# Side-chain replacements in an antibody Fv against a DUF3889 protein

The target is a DUF3889 domain-containing protein from Bacillaceae.

Target sequence: MKKLLLCLTLTFISFTNLAWFSPAHAVESREPAYAKWGKLAMQKTKEKYPKAAIYDYLHVKREQQGNMSKETFKLWLNENNQKFTVIVSIEFNTSSEAVSKISFKEE

Starting Fv, with VH and VL each numbered sequentially: VH: EVQLVESGAEVKKPGSSVKVSCKASGGTFSNYDVSWVRQAPGQGLEWMGRIDRMLGTTRYAQKFQGRVTITADESTSTAYMELSSLRSEDTAVYYCARGPQITSNGYMGYWGQGTTVTVSS VL: QSALTQPASVSGSLGQSVTISCTGTSSDIGYYGRVSWYQQHPGKAPNLMIYDTNRASGVSNRFSGSKSGNTASLTISGLQAEDEADYYCSSNTSFNLVVFGGGTKLTVL

Predicted starting complex, target first:
Amino acid sequence: MKKLLLCLTLTFISFTNLAWFSPAHAVESREPAYAKWGKLAMQKTKEKYPKAAIYDYLHVKREQQGNMSKETFKLWLNENNQKFTVIVSIEFNTSSEAVSKISFKEE
Amino acid sequence: EVQLVESGAEVKKPGSSVKVSCKASGGTFSNYDVSWVRQAPGQGLEWMGRIDRMLGTTRYAQKFQGRVTITADESTSTAYMELSSLRSEDTAVYYCARGPQITSNGYMGYWGQGTTVTVSS
Amino acid sequence: QSALTQPASVSGSLGQSVTISCTGTSSDIGYYGRVSWYQQHPGKAPNLMIYDTNRASGVSNRFSGSKSGNTASLTISGLQAEDEADYYCSSNTSFNLVVFGGGTKLTVL
């Protein structure tokens, strides 16, 4: 709980601060395109599994079919000493980035 | 420009420990993975482990499990790697490397200059 | 013993193309694995060239990466003298650990 809240707060603040300090953060523009979707996946997973702690995270891939894109992530969760993984898929319109579907598959 | 600056070269005896530091300068340190990768003379790259700065968790390659400890100090923007029970085959250049924000995906976009650790009697 | 298999060396003439392969198990690469490629000149730290199938910032479009099944490939077109270096693939495995290939020495003839 505390670490996830701190991470979310620091990530948002740090990311916006990095963007505003361009000369010292020129290399920060190398943040991969899937990073924003990873943050969303983390947020939605916390909402779905509020008693679990996320302890690891992997971007699996990005796929495109027509005007739609899909980002797939694998998250490792621990709930009451029970470890499991969740595959999180986020489907969105490629150009507008409007989210159309977020799905979860436990492994 | 983000730079990763590692501590200076070390000469160590077998059985001892070494702790290498990696300081981020010119940018932020928070929310990025820091990995440690070593390279023995004339050999390839070998991943040792990482610390996930967002989650505060660590992962280690099985080969180093039990001998390696990776930590970070937010207040100094510094990561550390400590390798214990040193042997001659631990002689290598030790690199720190920074991955992307909010991921633990293993690619390393920024590298330190490398720290040479020599283990000899 | 490297988890990913690369050829020990490859060579090509100036202006030609070479492809360096990287093969692993389904758990090391496969559907979930994300493969990256690093260039290392003698005495220097590795430099990220390709992450997944994307070129890193500032990397020439002569470099491209692909993945099919359990094999990833780095293709370098229009070979130049400065491309002579060691090349390493790495993968973020299905267990979210990192493994490297043994490295490939590229010689430009």

All structures and effects on binding described here come from computational prediction, and none has been measured.

## 1. VH G26->K

With VH G26->K, the Fv is predicted to bind the target about as well as the starting design. G26, in CDR-H1, only grazes target A24, and lysine finds no lasting partner. The pose shifts and CDR-H3 trades some contacts for others, with no net benefit. The starting sequence remains the working design.

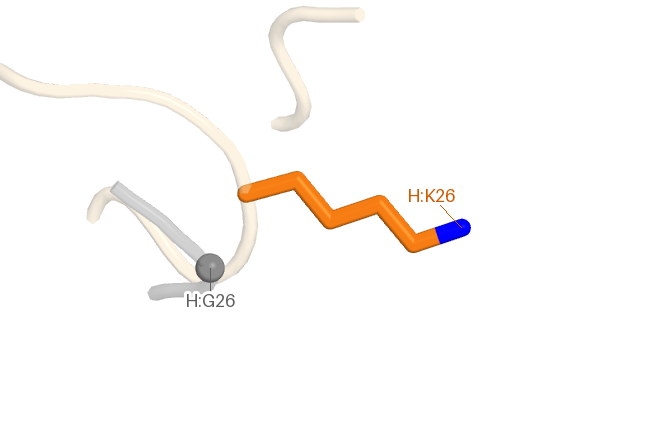
VH G26->K is shown with the old residue gray and the new one orange, while target residues, otherwise blue, are too distant to be drawn. Each close-up shows one of several predicted models, with close polar atoms joined by dashes; the text goes by what most predictions agree on, which may be fewer bonds.

## 2. VH D52->N

The VH D52->N form of the binder is predicted to grip the target more tightly. Aspartate at this CDR-H2 position has no stable contact, whereas asparagine lies against target Y57 and hydrogen-bonds to it. VH Q101 also gains a hydrogen bond to target E31, although VH S104 loses its bond to the target Y57 backbone.

Asparagine keeps aspartate's size but can donate hydrogen bonds, and dropping the negative charge may help near target D56. This variant becomes the working design.

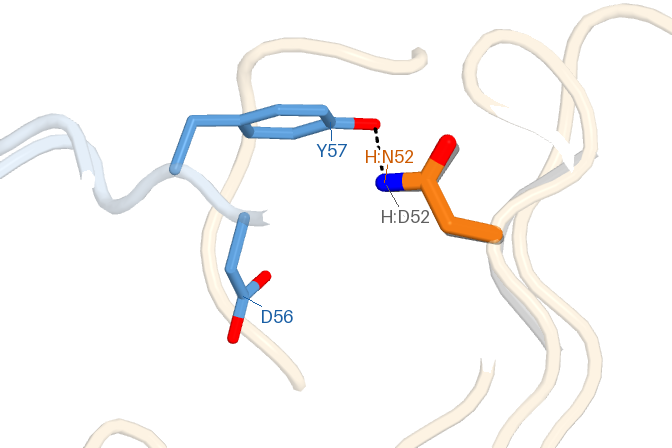
VH D52->N is shown with target D56 and Y57.

## 3. VL F95->Y

The VL F95->Y replacement is roughly neutral for predicted affinity. F95, in CDR-L3, just brushes target W76, and tyrosine makes no consistent contact despite its added hydroxyl. Elsewhere, VH Q101 lets go of target E31 at no evident cost. The working design keeps F95.

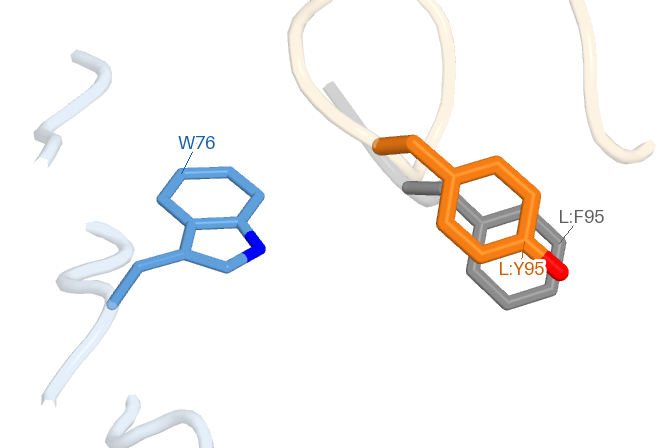
VL F95->Y is shown with target W76.

## 4. VH N52->F

VH N52->F destabilizes the modelled complex. Phenylalanine still rests against target Y57 but cannot hydrogen-bond to it, and VH I102 loses its own contact with that tyrosine. Since asparagine outperforms both aspartate and phenylalanine, the site seems to prefer a compact, polar, uncharged side chain. N52 stays.

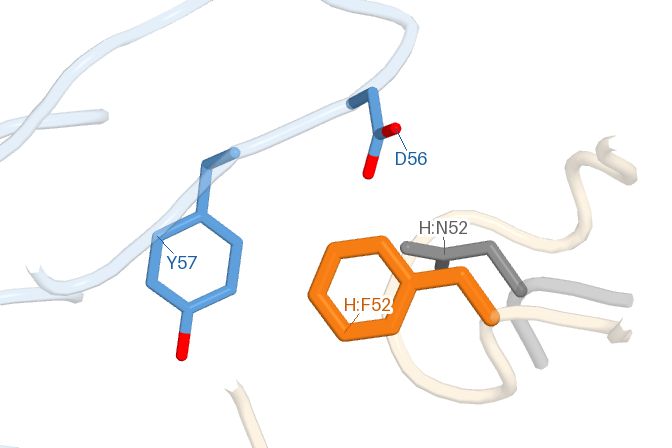
VH N52->F is shown with target D56 and Y57.

## 5. VL N92->L

With VL N92->L, the Fv is predicted to bind much more tightly. This CDR-L3 position touches target L58 before and after, but a hydrocarbon side chain now meets that leucine in place of a polar amide. The pose shifts, bringing VH M54 against target K39, M42 and Y57, while contacts such as VH L55 with target Y55 and VH P100 with target P32 disappear.

The gain plausibly reflects both the hydrophobic match and the new seating of CDR-H2. A replacement in one chain can thus alter how the other fits. L92 joins N52 in the working design.

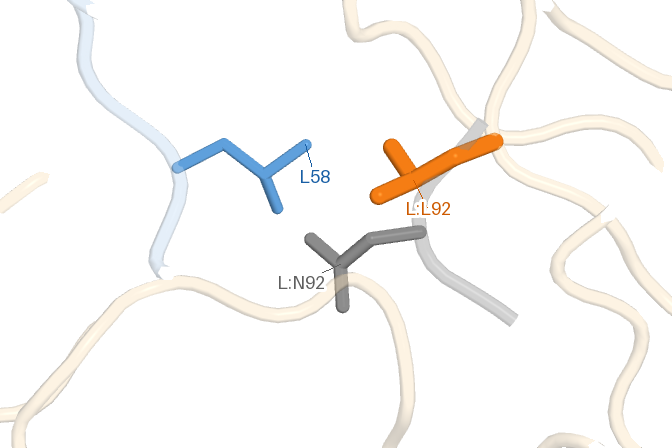
VL N92->L is shown with target L58.

## 6. VH G27->Y

The VH G27->Y form is expected to grip the target about as tightly as the working design. Neither residue holds a contact from this CDR-H1 position, so the added ring appears to go unused. Farther away, VH T103 picks up target L58 and VL Y32 stops packing against target K74. G27 is retained.

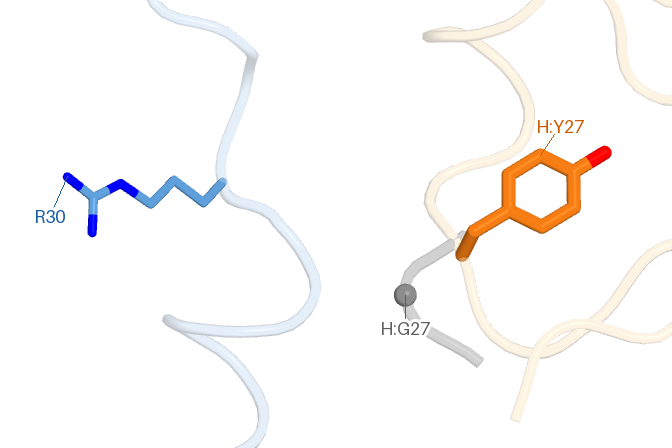
VH G27->Y is shown with target R30.

## 7. VL N96->V

The VL N96->V replacement sharply reduces predicted affinity. N96, in CDR-L3, nestles against target D56 and W76 and hydrogen-bonds to target D56 and the Y57 backbone. Valine preserves only the contact with W76. The pose shifts, and VH R59 no longer packs against target Y55 and D56. Losing the amide probably leaves polar target groups poorly satisfied. The working design keeps N96.

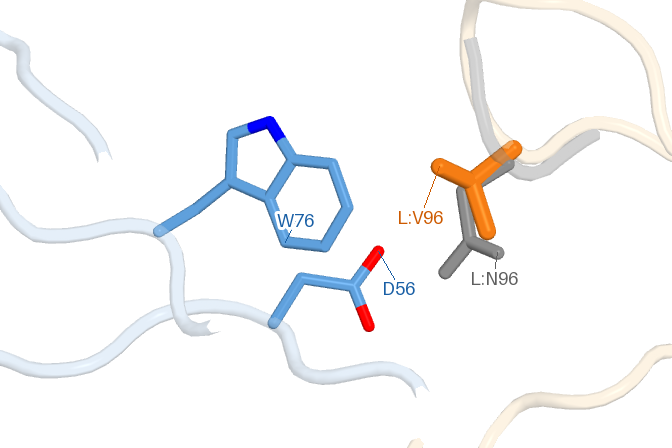
VL N96->V is shown with target D56 and W76, with the old binder laid onto the new pose.

## 8. VL N96->L

VL N96->L greatly destabilizes the predicted complex. Leucine is closer to asparagine in shape and does reach target D56 as well as W76, but it cannot supply the hydrogen bonds. Again the pose moves and VH R59 loses packing. Together with valine, this suggests that filling the space is insufficient without the polar bonds. N96 stays.

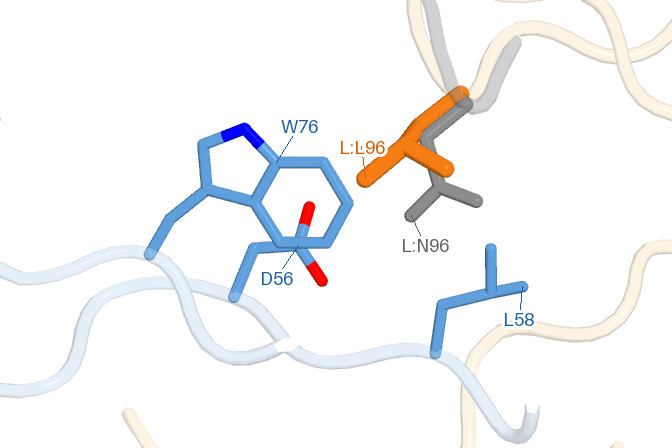
VL N96->L is shown with target D56, L58 and W76, with the old binder superimposed on the new pose.

## 9. VH I102->D

With VH I102->D, the Fv is predicted to bind far more tightly. Isoleucine at this CDR-H3 position lies against target P32 and A35, whereas aspartate merely skims target A33, so its own contacts do not explain the result.

The gains appear in CDR-H1, where VH Y32 now meets target E31 and P32 and hydrogen-bonds to the target R30 backbone. VH T103, meanwhile, loses its packing against target Y34. Removing the bulky isoleucine may let the target loop settle against CDR-H1, though whether the new charge matters is unclear. The working design now carries VH N52, VH D102 and VL L92.

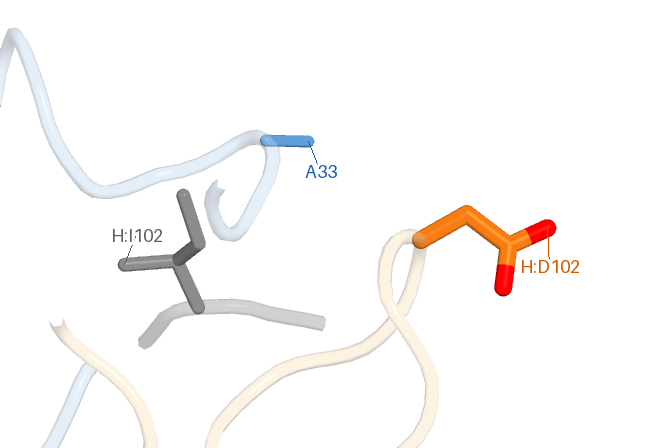
VH I102->D is shown with target A33, with the old binder laid onto the new pose.

## 10. VH G26->Y

The VH G26->Y form has much the same computed grip as the working design. Glycine now lightly touches target R30, while tyrosine reaches target H25. That residue lies outside the main binding site, which may be why the new contact brings no clear benefit. G26 is kept.

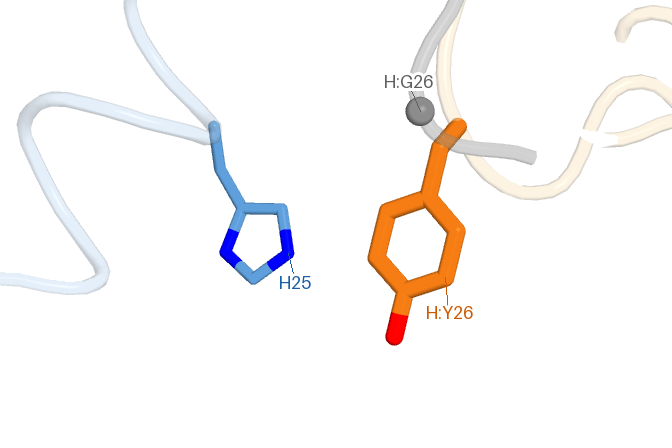
VH G26->Y is shown with target H25.

## 11. VH N105->F

The VH N105->F replacement reduces predicted affinity. N105, in CDR-H3, fits against target Y34, Y57 and L58 and hydrogen-bonds to the backbone of target Y57 and H59. Phenylalanine covers target Y57, L58 and H59 but forms no such bonds, and VH D33 also loses its hydrogen bond to target Y57. The exposed backbone of this strand appears better served by an amide than by a ring. N105 remains.

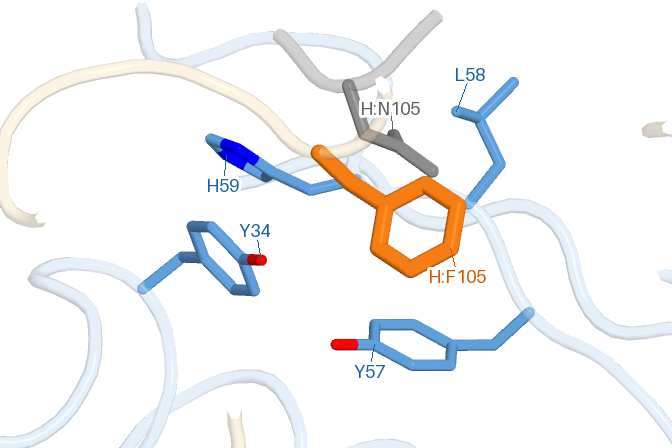
VH N105->F is shown with target Y34, Y57, L58 and H59.

## 12. VH R50->Y

VH R50->Y makes the modelled complex less stable. R50, in CDR-H2, forms a salt bridge with target D56, which tyrosine replaces with a hydrogen bond. CDR-H3 is affected too: VH S104 loses its bond to target H59, and VH N105 its bond to the target Y57 backbone. A neutral hydroxyl is probably a poorer partner for the carboxylate than a positive charge. The working design keeps R50.

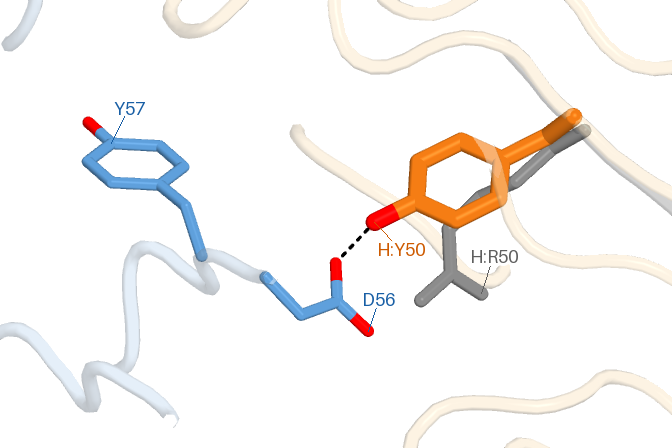
VH R50->Y is shown with target D56 and Y57.

## 13. VH N105->W

With VH N105->W, the Fv is predicted to bind more loosely. Of asparagine's contacts, tryptophan retains only the packing against target L58. The backbone hydrogen bonds vanish, and VH D33 again loses its bond to target Y57. Although tryptophan has a hydrogen-bond donor, it is likely, as with phenylalanine, too bulky to take the amide's place. N105 stays.

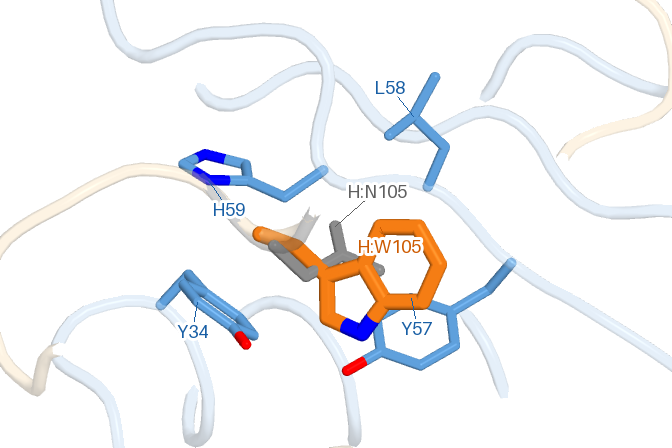
VH N105->W is shown with target Y34, Y57, L58 and H59.

## 14. VH G26->Q

The VH G26->Q form is predicted to hold the target about as tightly as the working design. Glycine's glancing contact with target R30 goes, and glutamine establishes nothing in its place. Charged, aromatic and neutral polar replacements all make little difference here, as might be expected at the rim of an interface. G26 is retained.

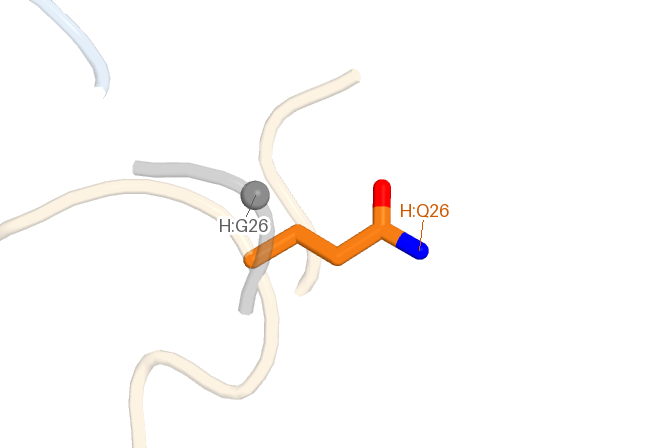
VH G26->Q is shown with no target residue near enough to draw.

## 15. VL Y32->W

The VL Y32->W replacement has little effect on computed affinity. This CDR-L1 tyrosine lies against target L58 and K74 and hydrogen-bonds to the lysine. Tryptophan keeps the packing and extends it to target W76, but gives up the hydrogen bond. The gain and loss may roughly cancel. The working design keeps VL Y32.

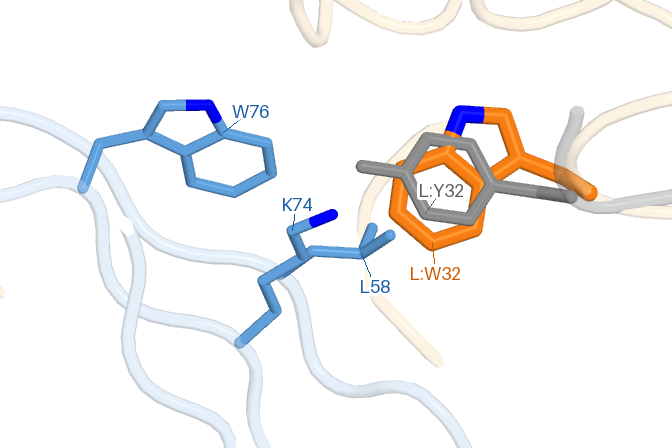
VL Y32->W is shown with target L58, K74 and W76.

## 16. VH T103->A

VH T103->A leaves the predicted stability of the complex essentially unchanged. In the working design, this CDR-H3 threonine only grazes target Y34, and alanine does the same. The hydroxyl and methyl groups that are removed seem to contribute little. The replacement is not carried forward.

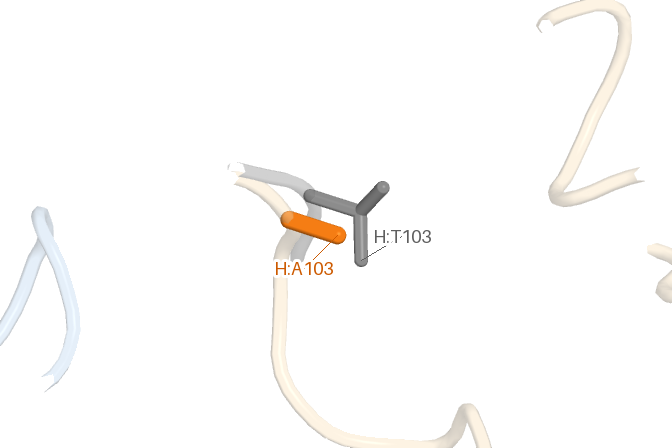
VH T103->A is shown with no target residue near enough to draw.

## The final design and what the target favors

The best design combines VH D52->N + VL N92->L + VH I102->D. It is predicted to bind far better than the starting Fv, and its interface is modelled with confidence.

Final sequence: VH: EVQLVESGAEVKKPGSSVKVSCKASGGTFSNYDVSWVRQAPGQGLEWMGRINRMLGTTRYAQKFQGRVTITADESTSTAYMELSSLRSEDTAVYYCARGPQDTSNGYMGYWGQGTTVTVSS VL: QSALTQPASVSGSLGQSVTISCTGTSSDIGYYGRVSWYQQHPGKAPNLMIYDTNRASGVSNRFSGSKSGNTASLTISGLQAEDEADYYCSSLTSFNLVVFGGGTKLTVL

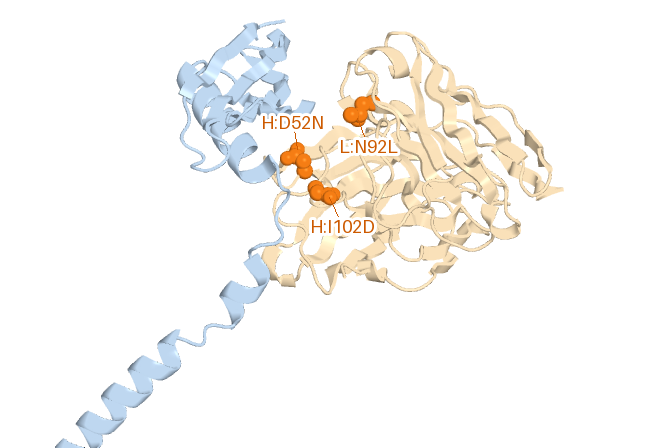
The whole final complex is shown with the target pale blue, the binder pale orange and the side chains that differ from the start as orange spheres.

The predictions favor a binder that meets the target strand from Y55 to H59 with well-placed polar groups. Target D56 takes salt bridges from VH R50 and R59, and at position 50 arginine is preferred to tyrosine. Asparagines at VL 96 and VH 105 hydrogen-bond to the strand's backbone, supported by VH T57, VH S104 and VL R34. Beside target Y57, VH 52 also does best with a small, neutral amide.

Around this polar core, the models favor hydrophobic side chains: leucine at VL 92 near target L58, a ring such as tyrosine or tryptophan at VL 32, and VH M54 and L55 against target M42 and Y57. At VH 102 they prefer aspartate to isoleucine, apparently because VH Y32 can then engage the target loop from R30 to P32.

The predictions argue most strongly against aliphatic replacements at VL 96, and also against aromatic ones at VH 50, 52 and 105, all of which sacrifice a hydrogen bond or salt bridge. They offer little reward for the replacements tried at VH 26, 27 and 103 or VL 95, where the binder makes only marginal contact with the target, if any.